Designing a minibinder against a YbjQ family protein

The target is a YbjQ family protein from Eubacteriales.

Target sequence: MLLLNIDYIPGKKIQALGLVKGSVVQSKNFGKDFMAGMKTLVGGEIESYTQLLNEARQIATKRMVDEAERMEADAVINIRYASSSLMQSAAELTSYGTAVRIVGEE

Starting binder sequence: SNDEDDVDPDEFADVFRQVMEKQPYPIVKNLYLLFMAMSGDPELKREAIKLFKEYEARKAAEANQ

The two are predicted to dock like this:
């Protein structure tokens, strides 16, 4: 699956299939992964902190891609990441974009 | 619950305090915000709120010196 944050694919004609999104909601089991990341950061490994942040984005992105694959998309364009607060103090990290099919060359 | 995945809140607090001692404010704040966004464990979330309040109060006092 091709992933782009621009609204076109260079050199390709595209057909828009629709909006796709993937979300990560709060998890009870997140505490173990967070604790492990903190322990590594105390040990001076800043890359583990960056990896912890990237893991949440990767989960949201994978869920978005899974939706695009069910639509038989070739790519997701105009990708954005957003975080939101829900009424119950719940938080959501969301990846969203436009699923497209490549239908030719330009 | 006796789930093997449960995190001890006292150990969590001790490790988070060590991060707060060793890391600059922007990193600590980003870790706090990430945890509050992603954790579904209300006991650990209460502990994190308490710890970050204490941390913010300490940083404000240091800024006034």

All structures and changes in binding described here are computed predictions, not experimental observations.

1. The first candidate combines F12I, Q18R and L31R, and ranks lower than the starting design, which remains the baseline. The edits shrink an aromatic side chain in the binder's first helix and add positive charge to its first and second helices. Neither design can be placed reliably on the target, so contacts cannot explain the difference.

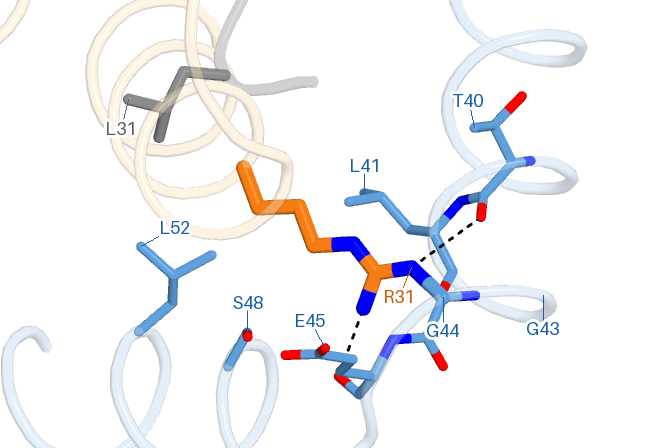
L31R near target L41, E45 and L52, with the old binder laid onto the new pose, the old side chain gray, the new one orange and target residues blue. In every panel, a dashed line is a polar contact in that particular model; the text goes by what most predictions agree on, which may be fewer bonds.

2. F16W, in the first helix, brings a predicted gain and becomes the baseline. The binder now has a credible position on the target, with W16 lying against the target's helical residues F34 and M38. The broad indole ring plausibly helps by covering these nonpolar side chains, although there is no dependable earlier pose for comparison.

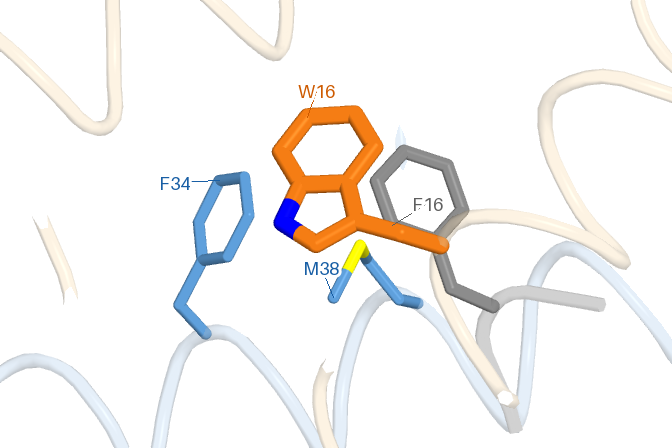
F16W with target F34 and M38.

3. With E11Q, L34A and D41L together, the candidate ranks far lower and is set aside. In the baseline, binder E11 rests on target M35 and forms a salt bridge with target K39, while binder L34, in the second helix, meets target F34, L52 and L53. The binder's loop residue D41 only grazes target S27 and K28. The candidate has no reliable pose. Removing a charge pair and shortening a hydrophobic contact could both be costly, but their effects cannot be separated.

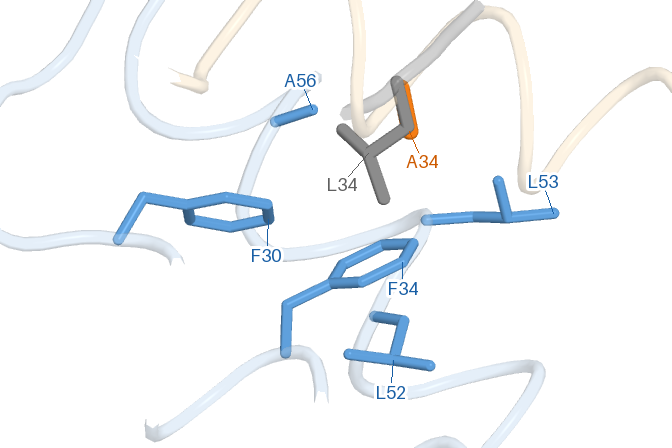
L34A with target F30, F34, L52, L53 and A56.

4. S39I gives a predicted loss, and the baseline stands. Binder S39 sits in the loop after the second helix, in light contact with target Q26, S27 and F30. With isoleucine there, the binder's placement becomes uncertain. A bulky, branched side chain may crowd this spot or disturb the turn that serine allows.

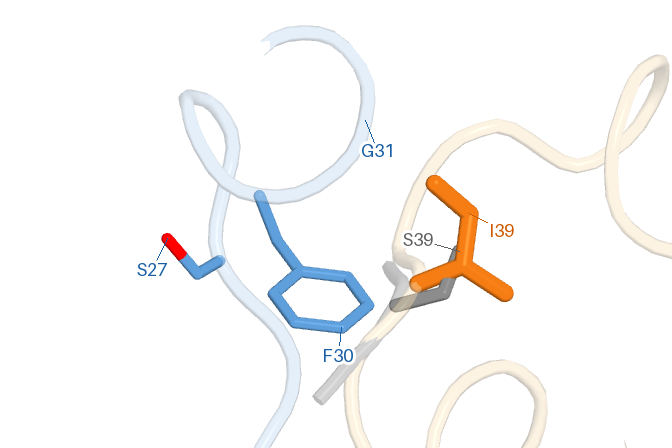
S39I with target S27, F30 and G31.

5. The pair K45R and I49T, both in the third helix, ranks lower and is not kept. Binder K45 brushes target Q26 and S89, and binder I49 leans on S89. Arginine preserves the charge, whereas threonine gives up nonpolar surface and favors a helix less. The candidate lacks a trustworthy pose, and either edit could be responsible.

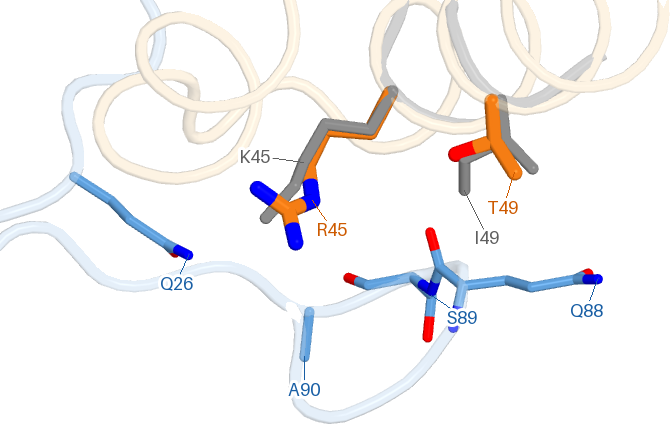
K45R and I49T near target Q26, Q88 and S89, with the variant laid onto the earlier design's pose.

6. For D5Y the result is a predicted loss, leaving the baseline unchanged. D5, in the binder's N-terminal loop, lies against target K32 and forms a salt bridge with it. Tyrosine offers more surface but no negative charge, and no well-defined complex emerges. The likely lesson is that an acid suits this neighborhood better than a large ring.

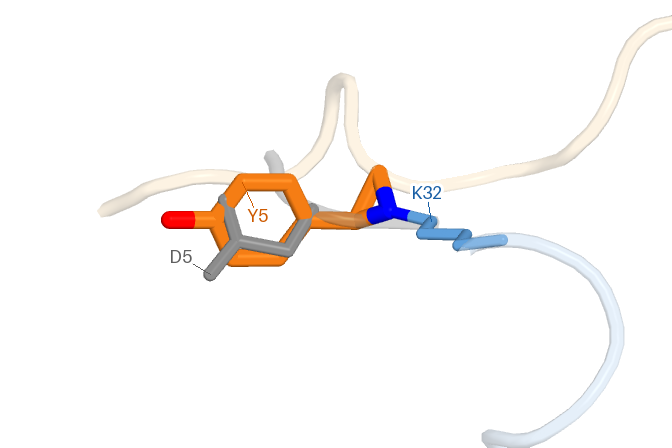
D5Y with target K32.

7. F35G ranks far lower and is discarded. From the second helix, binder F35 joins target F30 and F34 in an aromatic cluster. Glycine removes the whole side chain and makes the helix more flexible. Both effects probably contribute to the large drop, and the binder no longer has a dependable position.

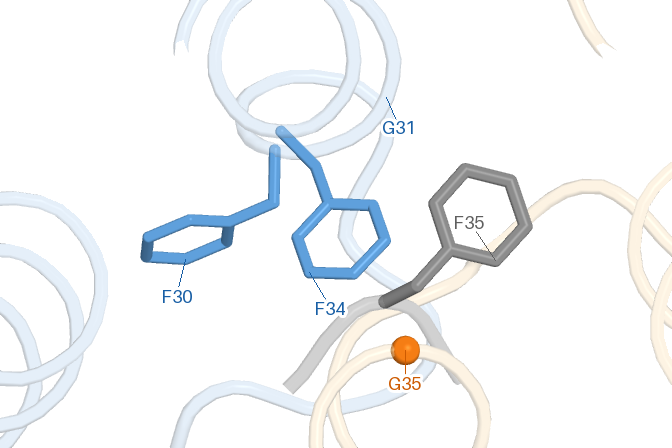
F35G with target F30, G31 and F34.

8. Y32R produces a large predicted loss, so the baseline holds. Binder Y32, also in the second helix, makes a hydrogen bond to the backbone of target Q88, in a loop. Arginine can donate hydrogen bonds too, but it is charged and flexible, and the resulting pose is unreliable. The tyrosine ring may also support the binder's own fold, so the hydrogen bond need not be the whole explanation.

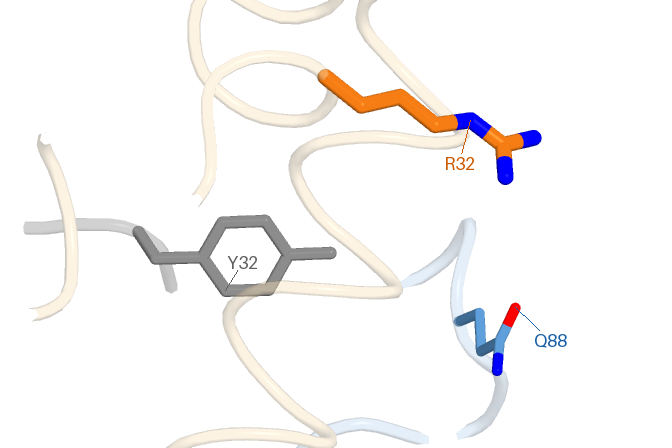
Y32R near target Q88, with the variant laid onto the earlier design's pose.

9. The candidate with Q23R ranks lower and is dropped. Binder Q23, in the loop after the first helix, rests against target L41. Its replacement leaves the placement uncertain. A longer, charged side chain may be less comfortable beside leucine than a neutral amide, though this contact alone says little about the cause.

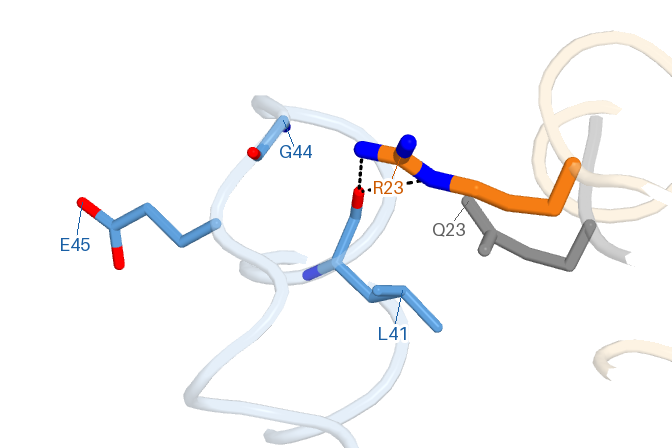
Q23R with target L41, G44 and E45.

10. F12H and V19R together bring a large predicted loss and are not carried forward. Both sit on the first helix, where binder F12 covers target M35 and M38 and binder V19 also touches target M38. The candidate yields no credible pose. Polar side chains are plausibly a poor match for this methionine-rich surface, but neither edit is tested alone.

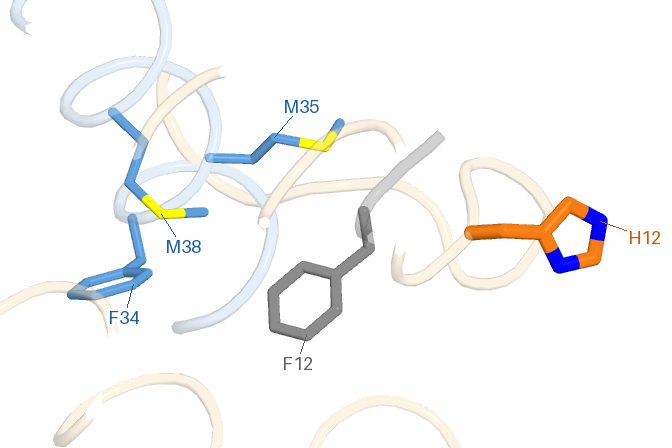
F12H near target F34, M35 and M38, with the variant laid onto the earlier design's pose.

11. Combining L31K, F35I and D41N, the next candidate ranks far lower, and the baseline is retained. Binder L31 lies against target F34 and Y49, binder F35 against target F30 and F34, and binder D41 at the fringe of the interface. After the edits, no placement is convincing. Putting a charge among aromatic residues and removing a ring from the cluster are both likely costs, in keeping with candidates 1 and 7, though the blame cannot be apportioned.

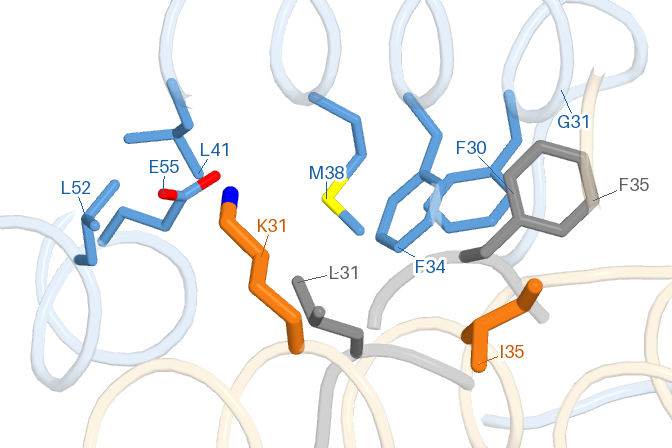
L31K and F35I with target F30, F34, M38, L41 and L52.

12. L34I ranks higher and joins F16W in the baseline. Leucine at this second-helix position meets target F34, L52 and L53. Isoleucine keeps L53 but trades the others for target F30 and the strand residue L93, and binder A37 also gains contact with L93. Because the two side chains are isomers, the predicted gain probably comes from shape, with branching nearer the backbone fitting better between the target's helices and sheet.

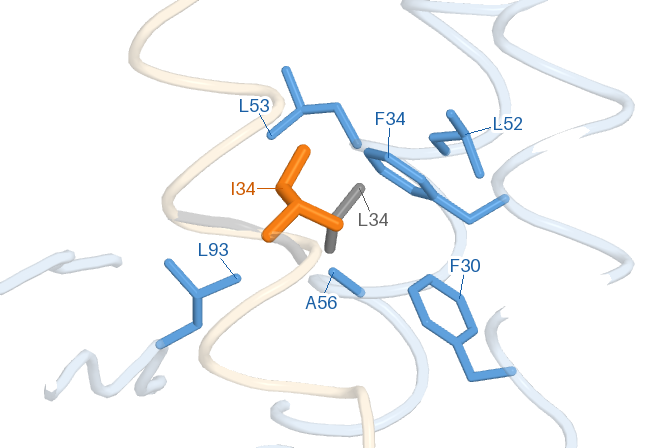
L34I with target F30, F34, L52, L53, A56 and L93.

13. S39I, now made on the baseline containing I34, gives a large predicted loss and is left out. Binder S39 again has only glancing contact with target Q26, S27 and F30, and isoleucine again leaves the pose in doubt. The same direction in both backgrounds suggests that a lightly touching residue need not have room to grow.

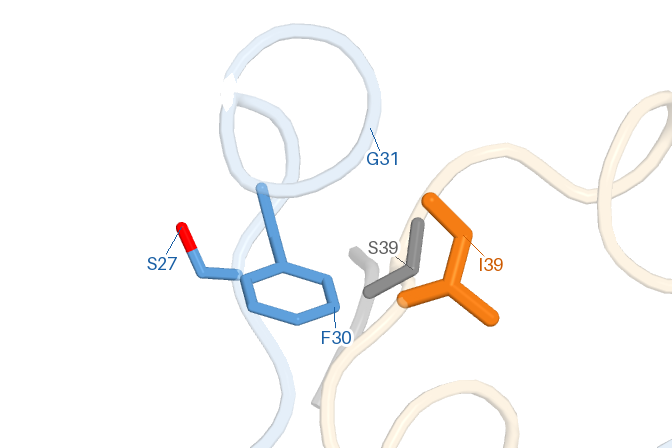
S39I with target S27, F30 and G31.

14. N30D, L33I and G40A together yield a predicted gain, and all enter the baseline. In the second helix, binder D30 keeps the hydrogen bond and close contact that asparagine makes with target Y49. Binder L33 only skims target S83, S85, A91 and L93, whereas I33 sits firmly against S83 and L93. In the following loop, binder A40 preserves glycine's backbone hydrogen bond with target S27 and adds contact with target Q26, S27 and K28. Closer packing with the hydrogen bonds intact is a reasonable explanation, but no single edit can be credited.

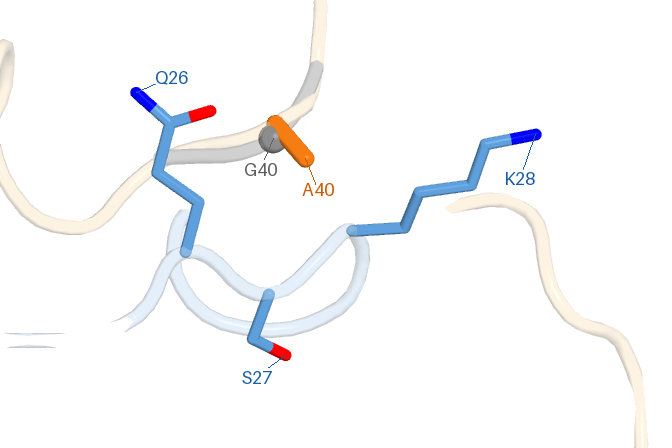
G40A with target Q26, S27 and K28.

15. With W16F and M36A, the candidate ranks higher and becomes the baseline. Restoring the binder's original F16 keeps contact with target M38 and gives up target F34, which binder F12 now reaches. In the second helix, M36 lies against target S89, while its replacement A36 just brushes target A91. Other contacts disappear: binder V7 with target M35, binder I33 with target L93, and the hydrogen bond from binder Y32 to target Q88. The contacts do not readily explain the predicted gain. Smaller side chains may let the helices settle differently, and tryptophan is evidently dispensable in this combination.

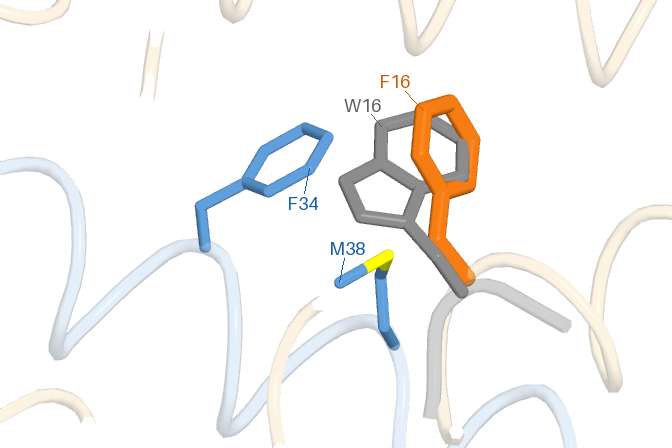
W16F with target F34 and M38.

16. V15E results in a predicted loss and is not adopted. On the first helix, binder V15 touches target M35, M38 and K39, and glutamate keeps the same neighbors without forming a salt bridge to the lysine. The likely cost is a charge partly shielded from water by methionines, with no pairing to compensate.

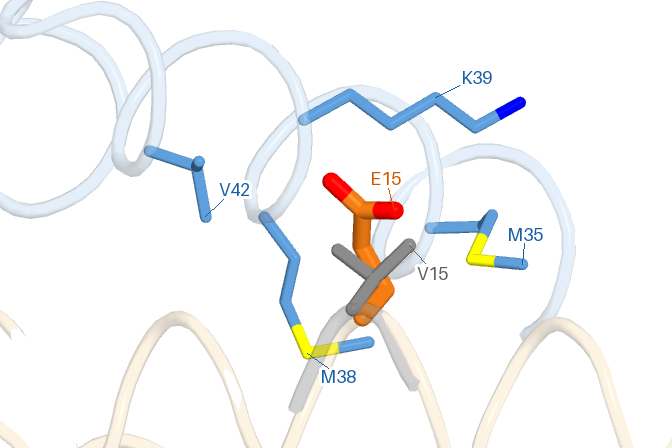
V15E with target M35, M38, K39 and V42.

The best design overall is candidate 15, which ranks far higher than the start and has a confidently predicted interface. It carries N30D, L33I, L34I, M36A and G40A, with position 16 back to phenylalanine.

Final binder sequence: SNDEDDVDPDEFADVFRQVMEKQPYPIVKDLYIIFAAMSADPELKREAIKLFKEYEARKAAEANQ

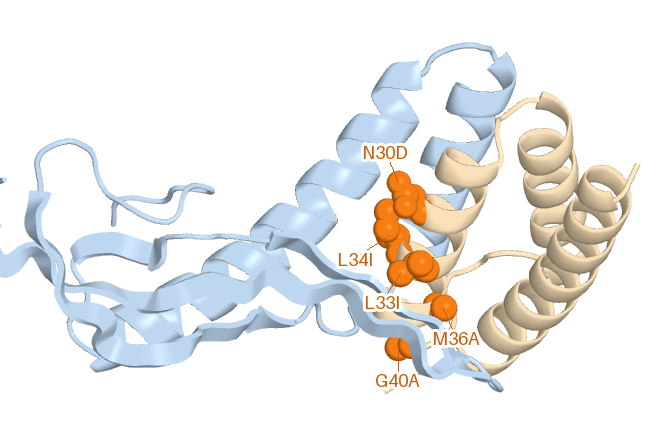
The final complex, with the target pale blue, the binder pale orange and the side chains that differ from the start shown as orange spheres.

For this target, the predictions favor a hydrophobic face built from two binder helices. On the first, F12, V15, F16 and V19 surround target M38, with F12 also reaching target F34 and M35. Aromatic side chains suit positions 12 and 16, and compact nonpolar ones suit 15 and 19. On the second, binder L31 meets target F34 and Y49, binder F35 supplies a ring to target F30 and F34, and binder I34 fits against target F30, L53 and A56, where isoleucine is preferred to leucine. Binder M38 adds contact with target V24, F30 and A56, while binder I33 and A37 reach the target's sheet.

Polar interactions are favored around this core. Binder E11 pairs with target K39, and binder D30 forms a hydrogen bond with target Y49. Binder D5 now bonds to the backbone of target F30 and G31, binder K22 to that of target V42, and the backbone of binder M38 to that of target S27. Several of these are never tested individually.

The predictions argue against charges within the hydrophobic face, stripping the ring from binder position 35, placing a bulky branched residue at 39, and exchanging D5 for tyrosine or Q23 or Y32 for arginine. They favor nonpolar side chains of matching shape, with charged groups kept at the rim near a polar partner.